Client: My target is the IPT/TIG domain-containing protein from Nocardia, possibly a single domain of it: MESAGPQSESGHLPVQRKNLHRTRRHRPTITSISPTSGPTTGGNSVTISGAGFTGPLTVRFGSTATTFTIDSATQITAVAPGGSGAMQVTVTGSGGTSNGLTYTYV

My starting nanobody, numbered sequentially along its chain, is: QVQLQESGGGLVQAGGSLRLSCAASGSGFNLDARGWYRQAPGKQRELVAVIFGEYIYYADSVKGRFTISRDNAKNTVYLQMDSLRPEDTAVYYCNAQDLSGLAYPYWGQGTQVTVSS

Predicted complex (target, then binder):
Amino acid sequence: MESAGPQSESGHLPVQRKNLHRTRRHRPTITSISPTSGPTTGGNSVTISGAGFTGPLTVRFGSTATTFTIDSATQITAVAPGGSGAMQVTVTGSGGTSNGLTYTYV
Amino acid sequence: QVQLQESGGGLVQAGGSLRLSCAASGSGFNLDARGWYRQAPGKQRELVAVIFGEYIYYADSVKGRFTISRDNAKNTVYLQMDSLRPEDTAVYYCNAQDLSGLAYPYWGQGTQVTVSS
Repeated sequence: MESAGPQSESGHLPVQRKNLHRTRRHRPTITSISPTSGPTTGGNSVTISGAGFTGPLTVRFGSTATTFTIDSATQITAVAPGGSGAMQVTVTGSGGTSNGLTYTYV
Repeated sequence: QVQLQESGGGLVQAGGSLRLSCAASGSGFNLDARGWYRQAPGKQRELVAVIFGEYIYYADSVKGRFTISRDNAKNTVYLQMDSLRPEDTAVYYCNAQDLSGLAYPYWGQGTQVTVSS
């Protein structure tokens, strides 16, 4: 009866040394958003694909934080807020803010 | 820690109405965003309505029939569902999210809505 083990994800043997300063945080990255444009009124869903979507997050279109679901470590579904022009979509986690991808209000 | 409890689901005839409620309890959180999602058998969960700040959004399939509202004194959001159709049959989940910082969305356990023809 073997439950899921500790979070030894890299394939290394268990390390007996204490790693008390394992503080490396990986910032999220985004690789695509779909769709890349939508109404100025907002309200449509935007799928954000990438990596590092673990832990608590913030999603922004430009400076506007919005509501979202974390679908997996590689996918977020966000609600586009109202807005205008071209805005950078970003995901922020404990390791920092991702690259941006452009969402265009039409 | 925030806990969400949905209520108000049930069986209703097509054309009828239901009002769902989602009460939030717990401490230390500013629940800026509140919403309703639904999941029908064999389908993915989909957004129904969300309210955050001055934004209120509805899925196209429910616009004009459903109304989201909130009562901040009771820490409760509502989904008034009018002109119900059989395709509205689903488990409805409320959610809540603090948008002021890094956060996980909180989810309720869901309430069944069944609309008979």

Where does it sit?

Consultant: On a threonine-rich surface of strands and loops, including target Thr41 to Gly43, Gly55 to Thr58, Ala65 to Ile70, Val79, Pro81 and Gly82. All structures and binding effects here come from evaluating modelled interfaces, not from measurement. Each round mutates the reference, the best design so far.

Client: What does p.Pro105Tyr do? That CDR3 proline rests against target Phe68.

Consultant: Predicted binding is much weaker, and the variant has no reliable placement. A bulky ring may not fit where the compact proline sits.

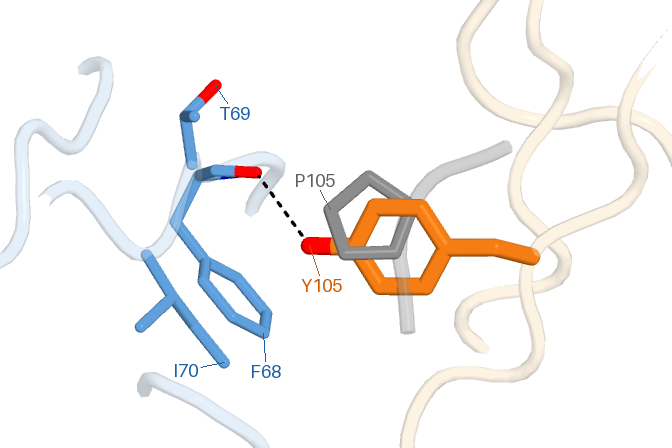
Binder p.Pro105Tyr near target Phe68, Thr69 and Ile70, with the old side chain gray, the new one orange and the target blue. The close-ups each come from a single predicted structure, whose polar contacts are dashed; a bond that most other predictions lack is treated as absent in the text.

Client: In CDR2, Val50 contacts target Thr67 and Val79, while Tyr57 covers target Gly42, Gly43 and Val79 and hydrogen-bonds to the Gly82 backbone. What about p.Val50Ser with p.Tyr57Glu?

Consultant: That is a far poorer predicted binder, with no dependable pose. Both mutations put polar groups against the target's nonpolar Val79, a plausible cost, but their effects can't be separated.

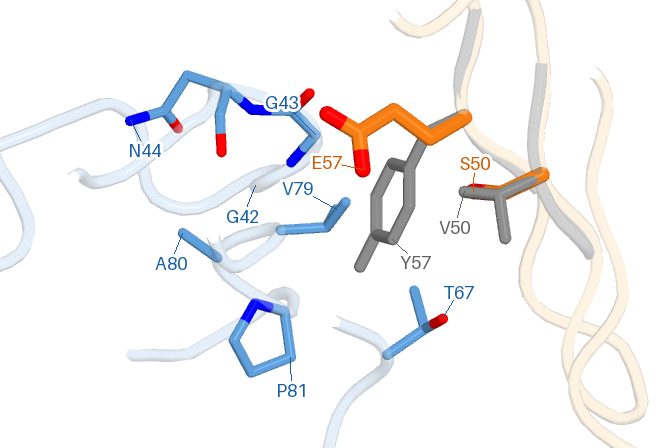
p.Val50Ser and p.Tyr57Glu, overlaid on the reference pose, near target Gly42, Gly43, Thr67 and Val79.

Client: CDR3's Leu99 lies against target Ala65 and Thr66. How does p.Leu99Trp fare?

Consultant: The modelled interaction gets much weaker, leaving the arrangement uncertain. Tryptophan is also hydrophobic, so its size and rigidity are the likelier problem.

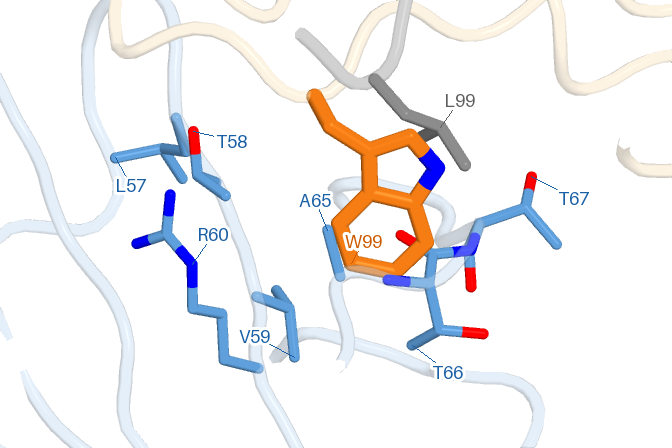
p.Leu99Trp, overlaid on the reference pose, near target Ala65, Thr66 and Thr67.

Client: Take p.Phe52Ile with p.Leu102Pro. CDR2's Phe52 meets target Thr66 and Thr67; CDR3's Leu102 reaches target Pro56, Leu57 and Thr92 to Ser94.

Consultant: The pair is predicted to bind better and becomes the reference. Ile52 only grazes those threonines, and Pro102 keeps just target Pro56 and Leu57. Binder Leu47 gains target Val79, while binder Pro105 eases off Phe68. The contacts don't explain the gain; proline may steady the loop, but either mutation could be responsible.

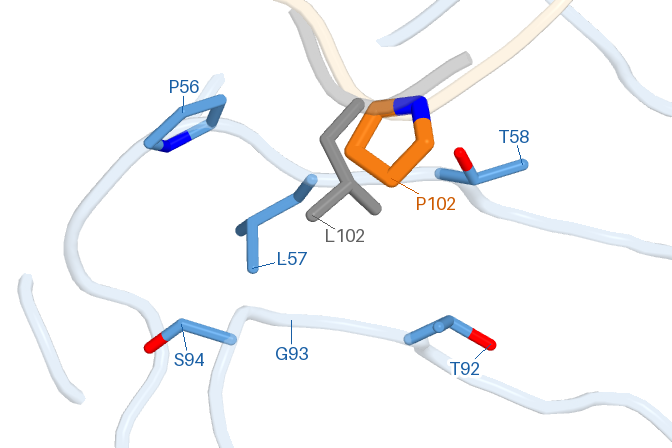
p.Leu102Pro beside target Pro56, Leu57 and Thr92 to Ser94.

Client: And p.Tyr58Lys, where the CDR2 tyrosine just brushes target Gly43?

Consultant: Predicted binding is about the same, so the reference stays. Lysine makes the same faint contact, and binder Val50 settles against target Thr67. This position seems too peripheral for its chemistry to matter much.

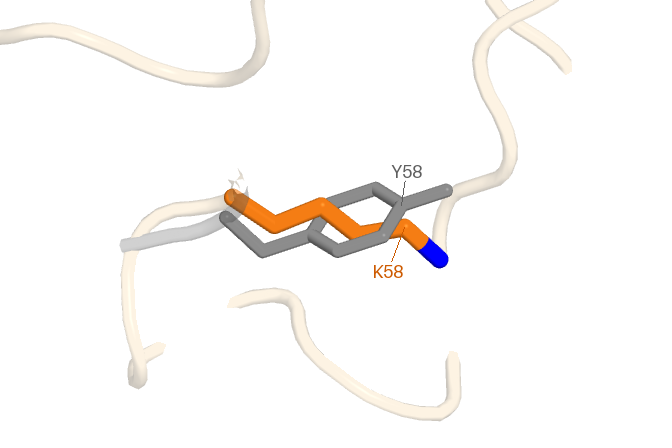
p.Tyr58Lys, with no target residue close enough to be drawn.

Client: Pro105 now touches target Phe68 only lightly. What happens with p.Pro105Ala?

Consultant: It is predicted to bind about as well and isn't adopted. Ala105 has no lasting contact, and binder Gln97 loses its hydrogen bond to the target's Phe68 backbone, while binder Val50 and Ile52 gain target Thr67 and Thr66, respectively. Given the tyrosine result, staying small may matter more here than being proline.

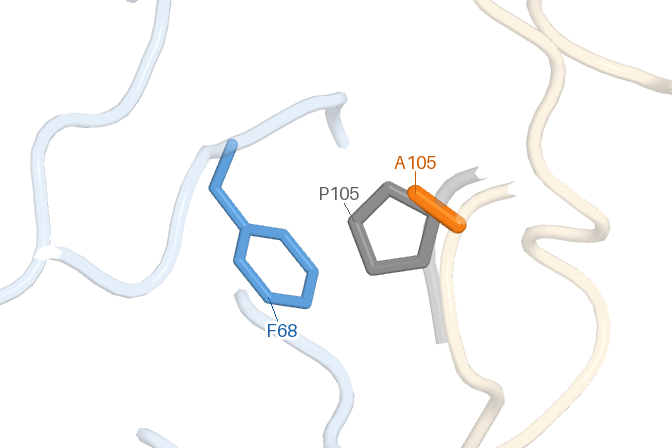
p.Pro105Ala beside target Phe68.

Client: CDR3's Asn95 skims target Thr67. What about p.Asn95Leu?

Consultant: The modelled interaction is essentially unchanged, as is the reference. Leucine also only skims that threonine, though binder Val50 gains contact with it. Added hydrophobicity probably achieves little so far from the surface.

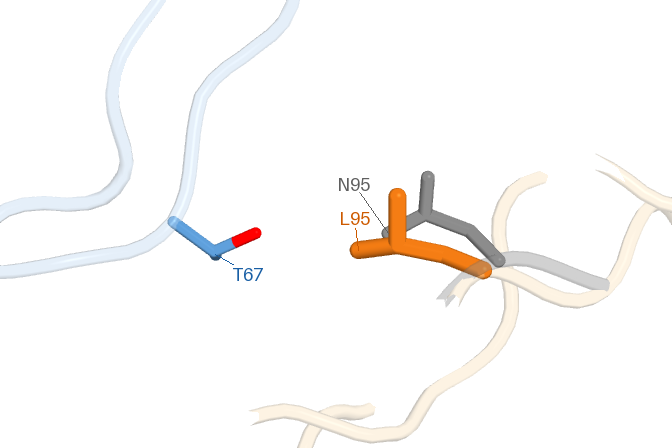
p.Asn95Leu beside target Thr67.

Client: Consider p.Ala33Pro with p.Tyr104Ala. CDR1's Ala33 grazes target Thr67, and CDR3's Tyr104 lies over target Gly55 and Pro56.

Consultant: This variant is predicted to bind far worse and has no trustworthy pose. Alanine gives up a ring suited to covering glycine and proline, while Pro33 could distort CDR1. Either might explain it.

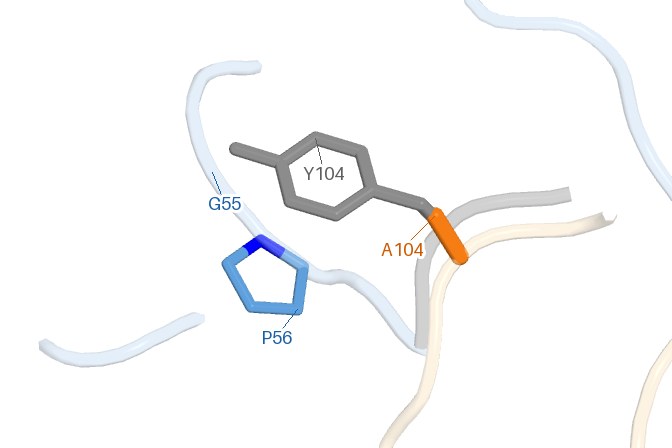
p.Tyr104Ala, overlaid on the reference pose, near target Gly55 and Pro56.

Client: In CDR3, Gln97 hydrogen-bonds to target Thr67 and the Phe68 backbone, and also leans on Phe68. Ala103 makes a backbone-to-backbone hydrogen bond with target Leu57. How do p.Gln97Phe and p.Ala103Ser do together?

Consultant: Predicted binding is much weaker. Ser103 keeps the backbone bond, while Phe97 touches target Thr67 and Phe68 without hydrogen-bonding. Leaving those polar partners unsatisfied is a likely cost, though this round alone can't assign it.

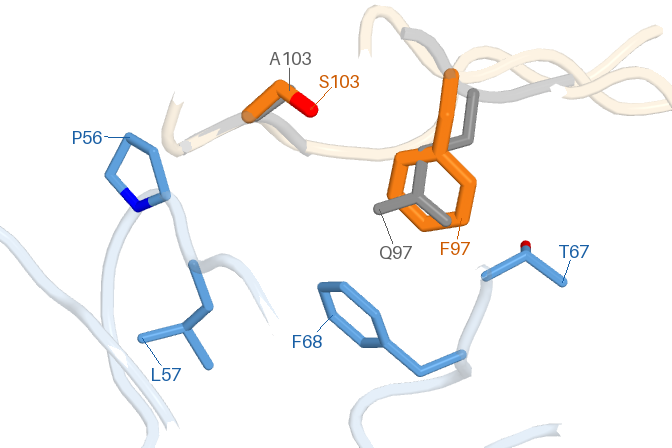
p.Gln97Phe and p.Ala103Ser near target Pro56, Leu57, Thr67 and Phe68.

Client: What of p.Tyr57Val with p.Leu99Met? Tyr57 now covers target Gly42, Gly43 and Pro81 and bonds to the Gly82 backbone; Leu99 still meets target Ala65 and Thr66.

Consultant: They make a much poorer predicted binder. Val57 retains only target Gly43, whereas Met99 keeps leucine's partners and adds Thr67. Binder Tyr37 trades target Thr69 for a hydrogen bond to Thr67, and binder Val50 and Ile52 gain threonine contacts. Losing Tyr57's reach looks the likelier cause.

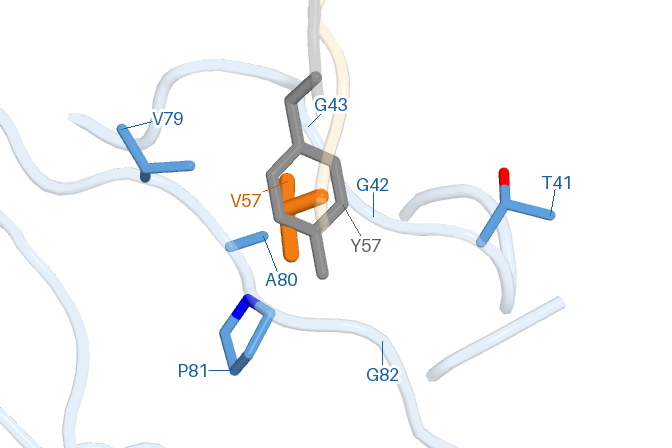
p.Tyr57Val near target Gly42, Gly43, Pro81 and Gly82.

Client: Ile52 lightly contacts target Thr66 and Thr67, and Pro102 sits against target Pro56 and Leu57. What do p.Ile52Asp and p.Pro102Val give?

Consultant: A far weaker modelled interaction, with no settled placement. Aspartate may bury a charge without a partner, and valine lacks proline's backbone restraint. Neither is tested alone.

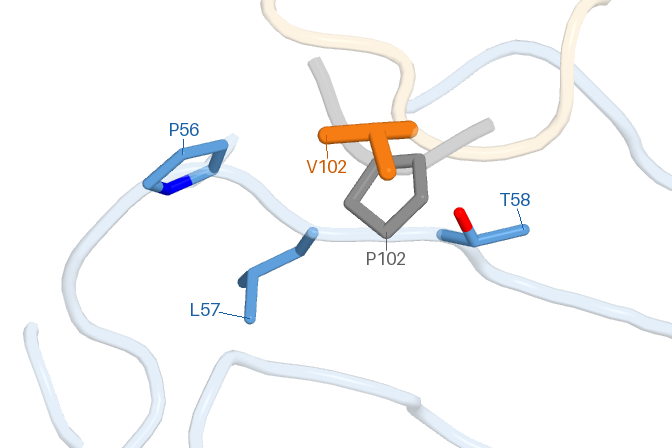
p.Pro102Val, overlaid on the reference pose, near target Pro56, Leu57 and Thr58.

Client: And p.Ala103Gly with p.Tyr104Phe, at the backbone bond to target Leu57 and the ring over target Gly55 and Pro56?

Consultant: Predicted binding hardly changes, so neither is kept. Gly103 preserves the bond, Phe104 covers the same residues plus target Ile70, and binder Ala33 closes on target Thr67. The ring at 104 seems to matter more than its hydroxyl.

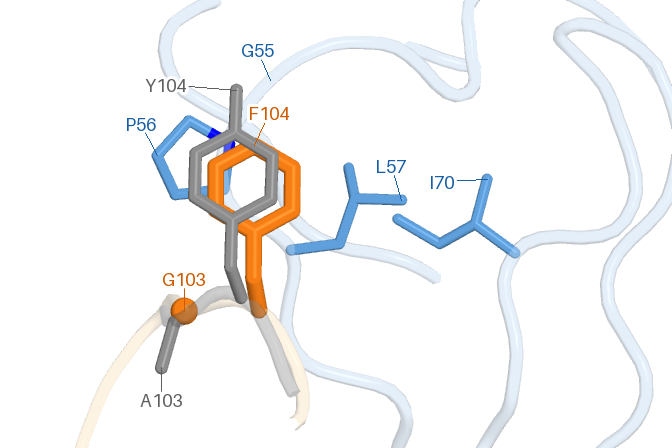
p.Ala103Gly and p.Tyr104Phe near target Gly55, Pro56, Leu57 and Ile70.

Client: What does p.Ala103Ser do alone, given alanine's backbone bond to target Leu57?

Consultant: It is a better predicted binder and becomes the reference. The bond persists, and binder Ala33 gains firmer contact with target Thr67. Serine's hydroxyl shows no bond to the target, so the reason is unclear. The result does point to Phe97 as the trouble in the earlier pairing.

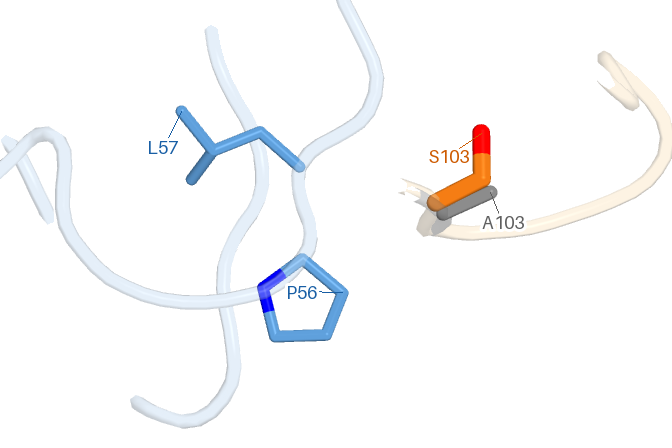
p.Ala103Ser beside target Pro56 and Leu57.

Client: How about p.Tyr57Ile? The tyrosine still spans target Gly42, Gly43 and Pro81 and bonds to the Gly82 backbone.

Consultant: The modelled interaction gets much weaker. Ile57 reaches only target Gly43, and binder Tyr55's new contact with target Gly82 doesn't compensate. Glycines leave the backbone exposed, which probably suits a flat ring with a hydrogen-bonding tip better than a short, branched side chain.

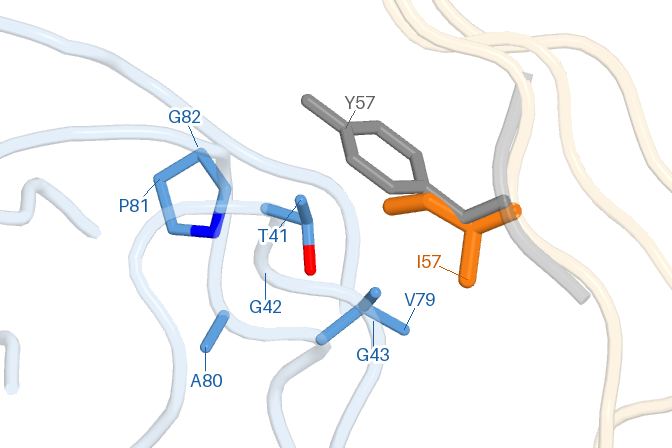
p.Tyr57Ile near target Gly42, Gly43, Pro81 and Gly82.

Client: Gln97 retains its hydrogen bonds to target Thr67 and the Phe68 backbone. What about p.Gln97Glu?

Consultant: It is predicted to bind far worse, with no convincing pose. Glutamate has nearly the same shape, but is charged and cannot donate a hydrogen bond. Together with the phenylalanine result, that suggests a need for the neutral amide.

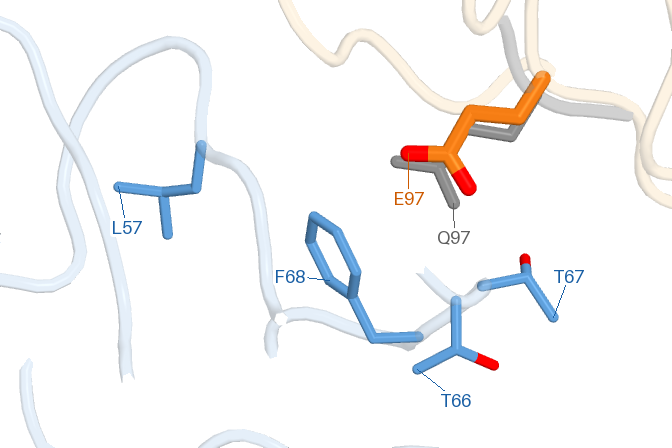
p.Gln97Glu, overlaid on the reference pose, near target Thr67 and Phe68.

Client: Ser103 pairs its backbone with target Leu57. How does p.Ser103Leu compare?

Consultant: Predicted binding is much weaker. Leu103 loses that bond and only brushes target Pro56 and Leu57. Binder Ala33 loosens from target Thr67, binder Gln97 loses its Phe68 backbone bond, and binder Tyr104 leaves target Ile70. Since glycine, alanine and serine all keep the pairing, leucine's bulk probably pushes the loop away.

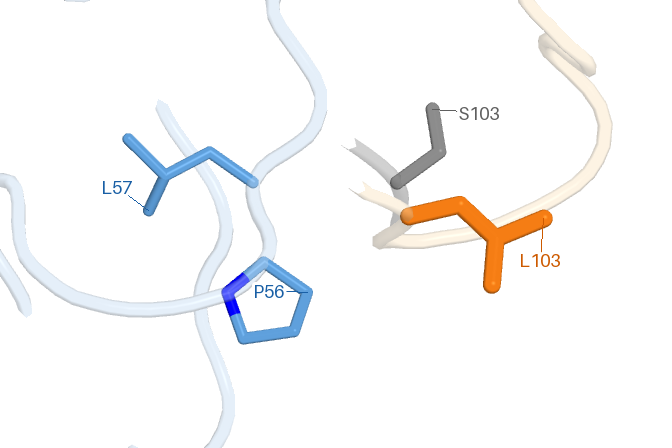
p.Ser103Leu beside target Pro56 and Leu57.

Client: CDR3's Gly101 grazes target Leu57 and Thr58, and Pro102 rests on target Pro56 and Leu57. What about p.Gly101Asp with p.Pro102Phe?

Consultant: That gives a poorer predicted binder. Asp101 stays marginal, while Phe102 keeps proline's partners and adds target Thr92 and Gly93. The broader contact doesn't explain the decline; replacing glycine or proline may alter the loop's preferred shape.

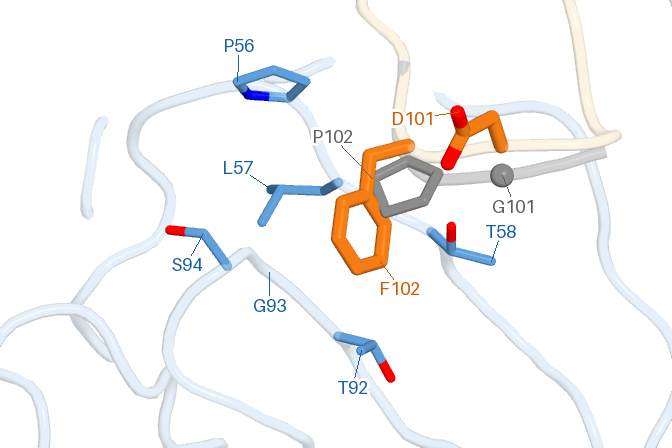
p.Gly101Asp and p.Pro102Phe near target Pro56 to Thr58, Thr92 and Gly93.

Client: And p.Tyr57Asn with p.Tyr104Lys? Tyr57 holds target Gly42, Gly43, Pro81 and Gly82; Tyr104 now covers target Gly55, Pro56 and Ile70 and hydrogen-bonds to the Gly55 backbone.

Consultant: The pair is predicted to bind worse. Asn57 touches target Gly43 and hydrogen-bonds to the Thr41 backbone, while Lys104 merely grazes target Pro56. Both rings' coverage is lost, though the new bond may soften the cost.

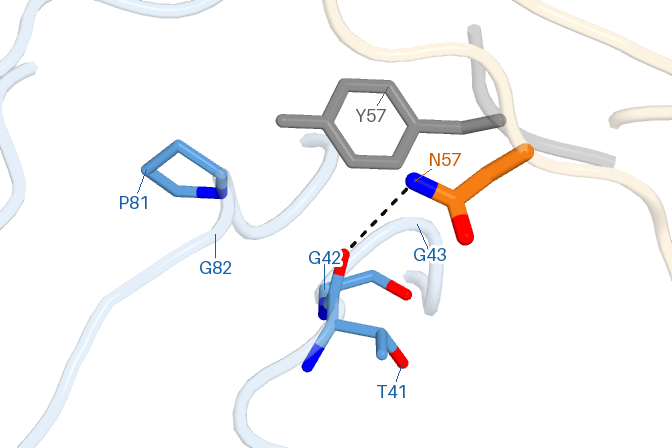
p.Tyr57Asn near target Thr41, Gly42, Gly43, Pro81 and Gly82.

Client: Which design is best overall?

Consultant: The one carrying p.Phe52Ile, p.Leu102Pro and p.Ala103Ser. It has a confidently modelled interface and is a far better predicted binder than the start. Its sequence is: QVQLQESGGGLVQAGGSLRLSCAASGSGFNLDARGWYRQAPGKQRELVAVIIGEYIYYADSVKGRFTISRDNAKNTVYLQMDSLRPEDTAVYYCNAQDLSGPSYPYWGQGTQVTVSS

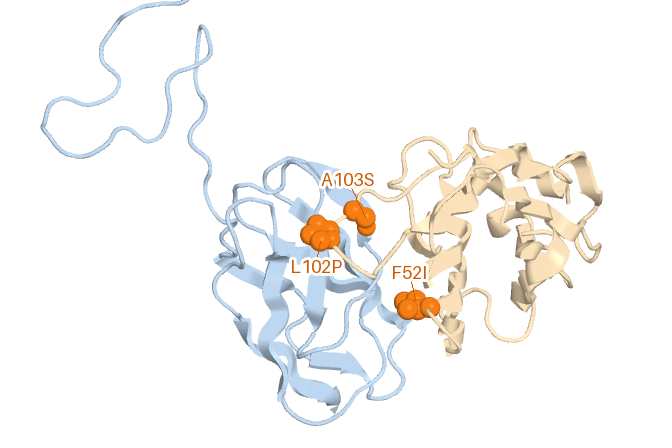
The whole final complex, with the target pale blue, the binder pale orange and side chains that differ from the start as orange spheres.

Client: So what does this target want from a binder?

Consultant: The predictions favor aromatic rings over its two glycine-and-proline patches: binder Tyr57, which also bonds to the target's Gly82 backbone, and tyrosine or perhaps phenylalanine at 104, over target Gly55 and Pro56. Between them, they favor binder Gln97's neutral amide against target Thr67 and Phe68, and a small residue at 103, preferably serine, allowing backbone pairing with target Leu57.

Binder Ile52 and Pro102 are favored as a pair. Leu99 supplies moderate hydrophobic bulk, and framework Tyr37, Trp107 and Leu47 add contact with target Thr69 and Val79, though those framework positions are untested. Binder positions 58 and 95 appear tolerant.

The predictions argue against bulky replacements at 99, 103 and 105, against losing the rings at 57 and 104, and against glutamate or phenylalanine at 97. Every variant adding an acidic residue at this uncharged site has weaker predicted binding, although only Glu97 is tested alone.